Client: My 90-residue minibinder covers a surface of strands and loops, edged by a helix, on 4-(cytidine 5'-diphospho)-2-C-methyl-D-erythritol kinase from Paenibacillus darwinianus.

The target is: MRVYEKAPAKINLLLDVLHKRNDGFHEVEMIMTMVDLADRLTMEELPRDTIIISSQAGYIPLDEKNLAFQAARLIKDRYDVRKGVYIHLDKHIPVAAGLAGGSSDAAAALRGLNRLWGLNISKEELARLGAELGSDVPFCVTGGTAVARGRGEWLEP

The starting binder is: QNIFQKLPLSDKQIEKIFELMWALALKPGISDDDFEKVVAIGNNAGGTLLYRAQERGDKKREAEVKAKLEAFQQEVREKALSGDDEEENQ

This is the structural model for those sequences.
Amino acid sequence: MRVYEKAPAKINLLLDVLHKRNDGFHEVEMIMTMVDLADRLTMEELPRDTIIISSQAGYIPLDEKNLAFQAARLIKDRYDVRKGVYIHLDKHIPVAAGLAGGSSDAAAALRGLNRLWGLNISKEELARLGAELGSDVPFCVTGGTAVARGRGEWLEP
Amino acid sequence: QNIFQKLPLSDKQIEKIFELMWALALKPGISDDDFEKVVAIGNNAGGTLLYRAQERGDKKREAEVKAKLEAFQQEVREKALSGDDEEENQ
């Protein structure tokens, strides 16, 4: 059995600096959104009780430091899954570009393993599991677009 | 960032580790735990060689390492999908 998942990049866009607050900070408005640039994950069940990651990208860890690996380990441990998985990462999202590529890979792994193993985990619970892997993973599980407002930390240079 | 990127190992030393891990991954009777660890070490070693070739702009070396890494990953996948050869049927 083989499952495919898209892992879209996340971007943050500064829409506006709304006003200066009395405390010296600025209220800012940002859009967080998933975009069409994406990694693609293929997941295949293994008869061996192992997690194997492969990729043509030499710049990412392909061991327990990879967030997709960690997602698989988390699902196996939390839901007592004794089956293994082979995960191929077709990397397109640049590393260290603020695009949350690793977090999106982890989210895709959570979604894909949920389907591969028929675990019927809700999207809300997948997002909660994602929070254990990284702060961006819950948004990547949910996807879509969100507006965030808050204090700007960018004071006059 | 994997351990090979943090250690002051030469390309020659990393390549020897890569080839050793390749041989170990394919040994009959390797346990699931050892297989997973050996494959991860092999992938990280091969990936580091690829990354270093890319950083240097060495296109010939990059192509050579990429082909070896792909071959390793393909052989690992084939073994992983076939299951443990030590499964008892008798």

Consultant: The structures and binding outcomes here all come from computation, and none is measured. Each mutant is compared with the baseline, the best design so far.

Client: What do D32->H and E36->Y do in the binder's second helix?

Consultant: Together they are predicted to weaken binding. Binder D32 and E36 form salt bridges with target R48 and R73, respectively, and hydrogen-bond to the target backbone. The mutant has no reliable placement, plausibly because both acids are gone.

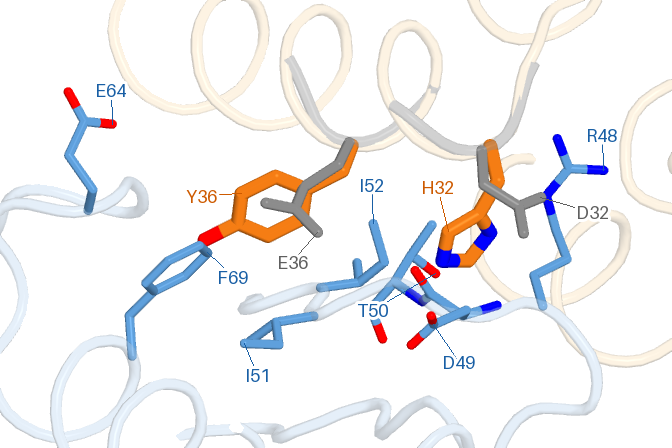
D32->H and E36->Y are overlaid on the baseline pose near target R48, T50 and F69, with old side chains gray, new ones orange and target residues blue. Only one of the repeated predictions is pictured each time, with dashes for its possible hydrogen bonds; the text goes by what most predictions agree on, which may be fewer bonds.

Client: And I30->E, in the loop before that helix?

Consultant: That swap is expected to enhance affinity, and it joins the baseline. Either residue hydrogen-bonds through its backbone to target R48, and binder S31 now does too. An acid probably suits this arginine's surroundings.

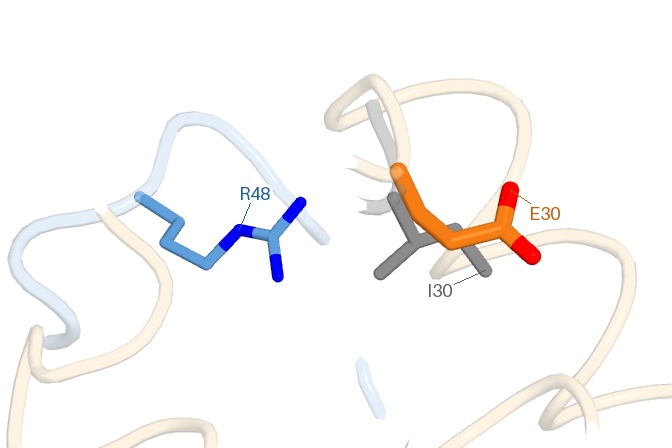
I30->E is shown beside target R48.

Client: What about N44->R in the second helix with L81->H in the third?

Consultant: The pair is computed to be unfavorable. Binder N44 hydrogen-bonds to target D63 and the L62 backbone, while binder L81 rests against target E44 and L46. The mutant's position is uncertain, and neither swap can be blamed alone.

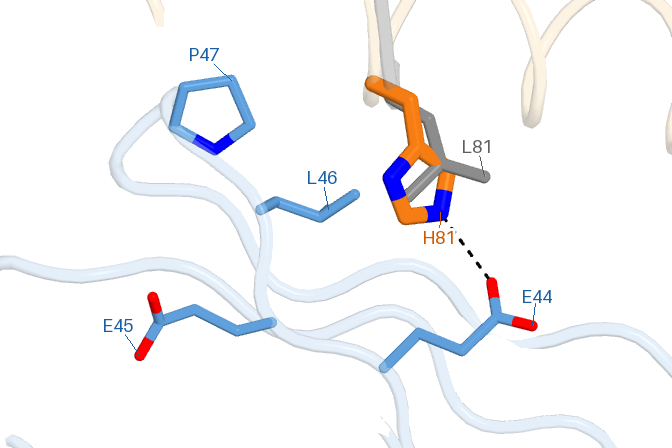
L81->H is shown near target E44 and L46.

Client: Does Q1->M, at the binder's tip, matter?

Consultant: It is predicted to be tolerated, with about the same binding. Neither residue keeps a steady contact with the target, and the baseline stays.

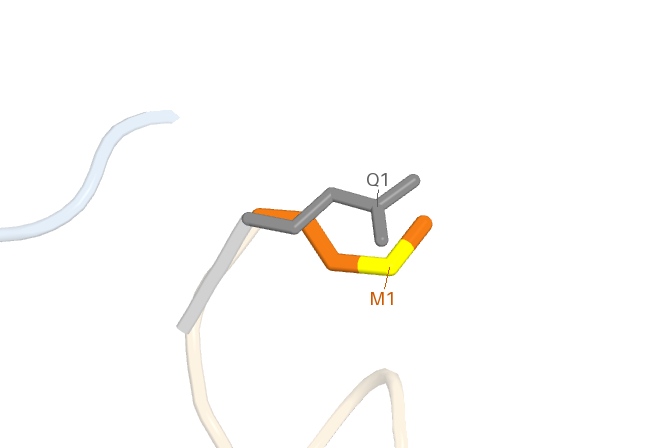
Q1->M is shown with no target residue close enough to draw.

Client: Suppose Q1->M comes with R77->F, in the third helix?

Consultant: This mutant is predicted to strengthen binding, and both swaps carry forward. Binder R77 pairs with target E44 and lies against Y86, but sits near the target's positive R2. F77 packs against E44 and Y86 without that likely repulsion. Binder M1 only grazes target P61 and changes little alone, so phenylalanine probably supplies the gain.

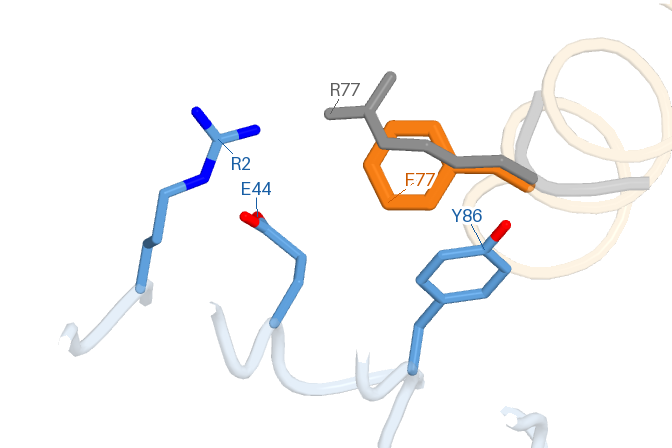
R77->F is shown among target R2, E44 and Y86.

Client: How does F35->D fare in the second helix?

Consultant: It is predicted to be severely damaging. Binder F35 lies against target R48, whereas the aspartate mutant finds no convincing pose. Opposite charge apparently cannot replace the ring's broad packing surface here.

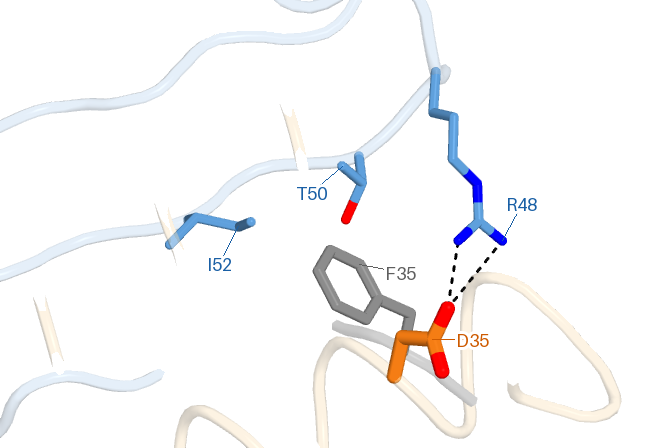
F35->D is shown near target R48, T50 and I52.

Client: What of S31->T in the loop, plus Q73->M in the third helix?

Consultant: That mutant is less likely to bind, by the model. Binder T31 loses serine's backbone hydrogen bond to target R48. Binder M73 still meets target S54, but lacks glutamine's hydrogen bonds with S55 and Y86. Either change could be responsible.

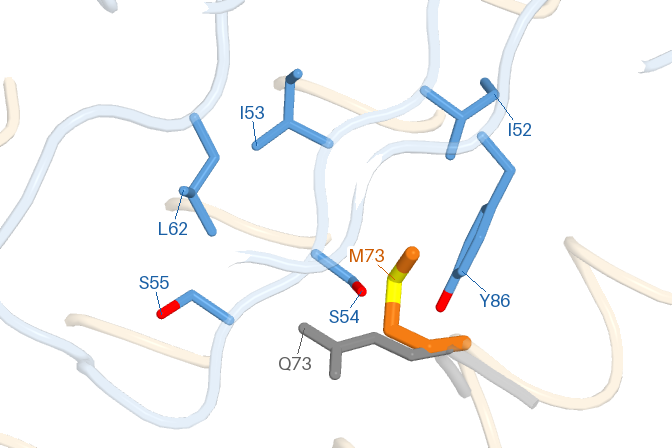
Q73->M is shown near target S54, S55 and Y86.

Client: And E36->R with L50->A, both in the second helix?

Consultant: They are expected to reduce affinity. Binder R36 pairs with target E64, giving up glutamate's bridge to target R73 and hydrogen bond to the I51 backbone. Binder A50 loses only leucine's faint contact with target Q56 and G58.

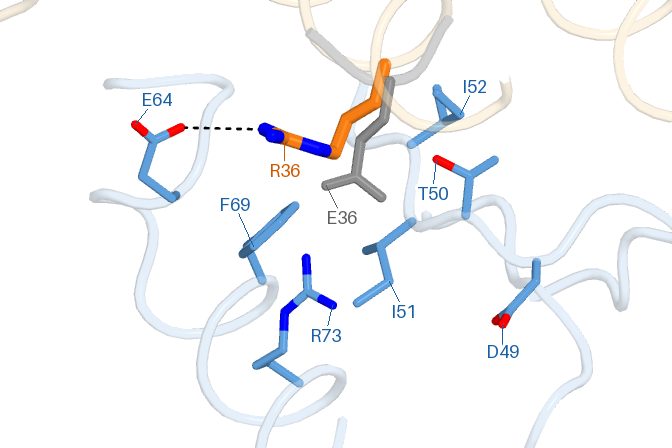
E36->R is shown near target I51, E64 and R73.

Client: What happens with Q5->L, in the binder's opening loop?

Consultant: It is predicted to be advantageous and enters the baseline. Glutamine merely brushes target G58 and Y59, while leucine packs against Y59. Binder N2 gains hydrogen bonds to the backbone of both, and binder V76 meets target I52. A nonpolar contact with the tyrosine may steady this end of the binder.

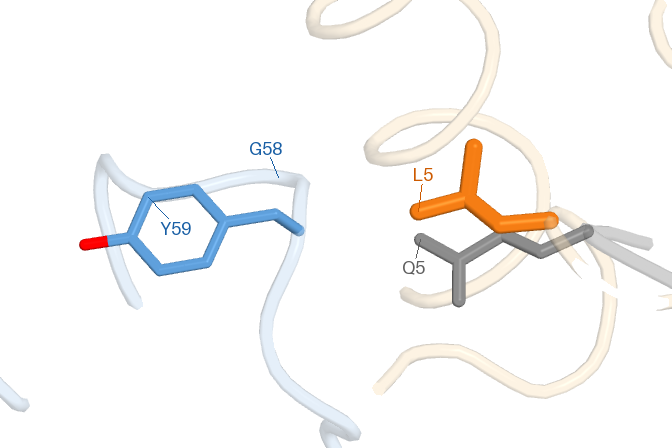
Q5->L is shown beside target G58 and Y59.

Client: How about K12->E in the first helix and L69->H in the third?

Consultant: The combination is computed to be favorable, so both are kept. Binder position 12 has no lasting target contact either way, and H69 adds only a light touch on target S55. These contacts do not explain the gain.

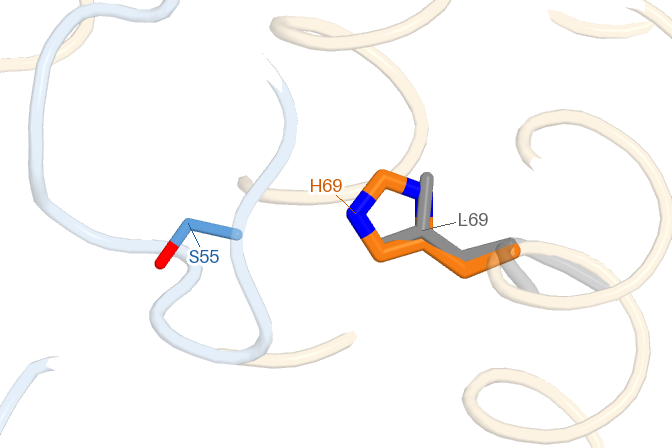
L69->H is shown beside target S55.

Client: What if the binder's loop takes E30->R?

Consultant: That is predicted to weaken binding greatly. The backbone hydrogen bond to target R48 persists, which suggests charge is the cause. Near that arginine, the predictions put negative glutamate above neutral isoleucine, and positive arginine far below glutamate.

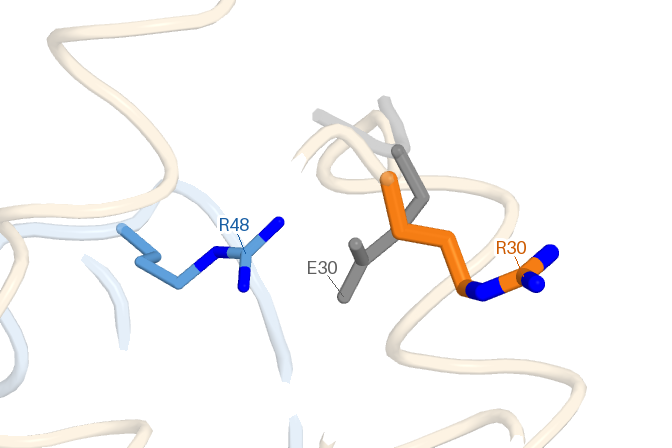
E30->R is shown beside target R48.

Client: And E36->R by itself?

Consultant: Alone, it is expected to reduce affinity, so the penalty does not require L50->A. Binder R36 keeps contact with target F69 and bridges to E64, but loses the hydrogen bond to target I51 and puts a positive charge beside R73, glutamate's partner.

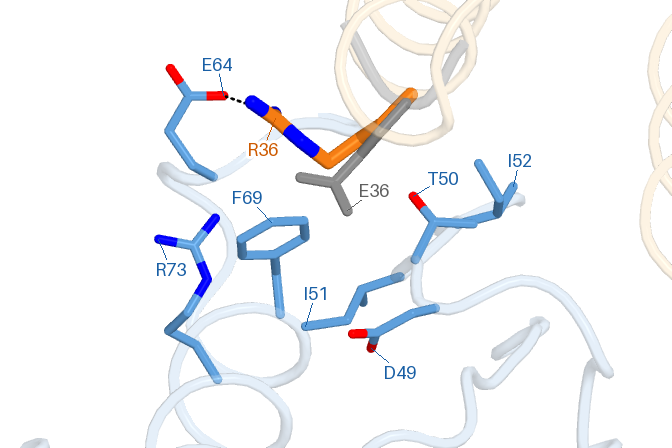
E36->R is shown among target E64, F69 and R73.

Client: What does E36->R do alongside N44->A?

Consultant: This mutant is far less likely to bind, by the model. It has no dependable pose. Alanine cannot make asparagine's hydrogen bonds to target L62 and D63, so the second helix probably loses another anchor besides its bridge to target R73.

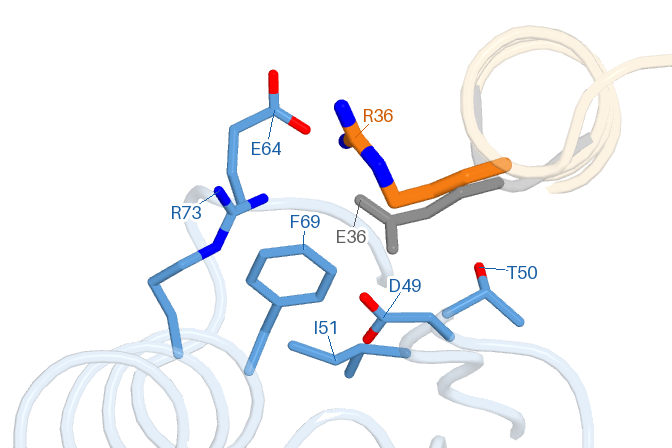
E36->R is shown near target T50, F69 and R73.

Client: What about D32->E in the second helix?

Consultant: It is computed to be strongly unfavorable. Binder E32 keeps the hydrogen bond to the target D49 backbone, but loses aspartate's bridge to R48 and brings its charge near D49's. Binder S31 also loses its bond to target R48. One extra methylene seems enough to misplace the acid.

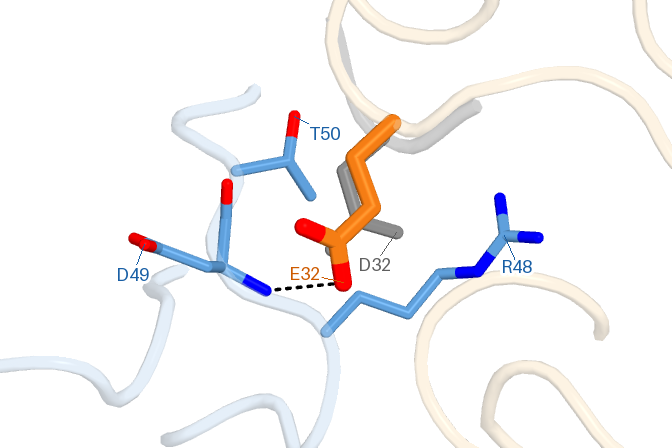
D32->E is shown near target R48, D49 and T50.

Client: And A40->D in the second helix with F77->W in the third?

Consultant: Together they are predicted to be very damaging. Binder A40 sits against target D63, and binder F77 against target E44 and Y86. The mutant cannot be placed with confidence. Aspartate may repel D63, or tryptophan may be too bulky, but the effects cannot be separated.

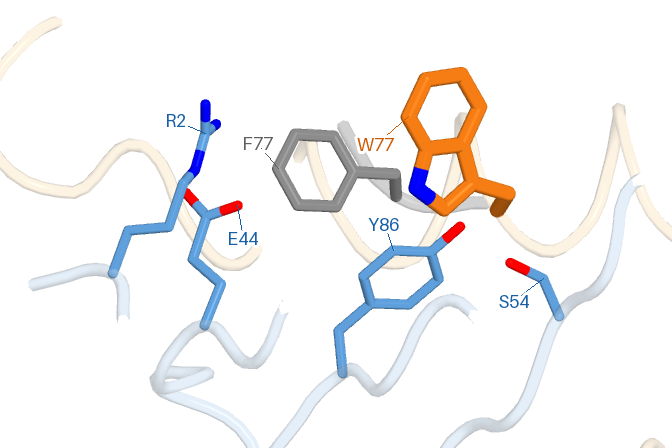
F77->W is shown near target R2, E44 and Y86.

Client: Which design comes out best overall?

Consultant: The one carrying Q1->M, Q5->L, K12->E, I30->E, L69->H and R77->F. It is predicted to be far more likely to bind than the start, and its modelled interface is confident.

Its sequence is: MNIFLKLPLSDEQIEKIFELMWALALKPGESDDDFEKVVAIGNNAGGTLLYRAQERGDKKREAEVKAKHEAFQQEVFEKALSGDDEEENQ

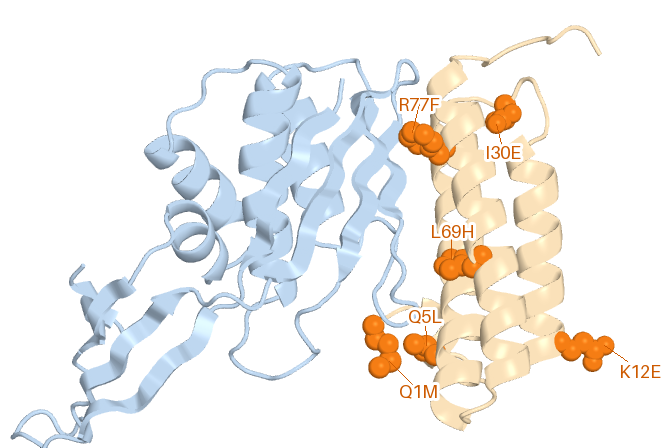
The final complex shows the target in pale blue and the binder in pale orange, with changed side chains as orange spheres.

Client: So what does this target want from a binder?

Consultant: The predictions favor acids around the target's arginines: binder E30 and the short D32 near R48, and binder E36 facing R73. They favor nonpolar packing from binder F35 on target R48 and I52, binder L5 on target Y59, and binder F77 on target E44 and Y86. The preferred design also keeps amides at binder N43, N44 and Q73 to hydrogen-bond with the target backbone, though no mutant isolates their contributions.

They argue against arginine at binder positions 30 and 36, a longer acid at 32, and aspartate in place of the ring at 35. Less certainly, since the swaps come paired, they discourage an acid at 40, tryptophan at 77, and removing the amides at 44 and 73.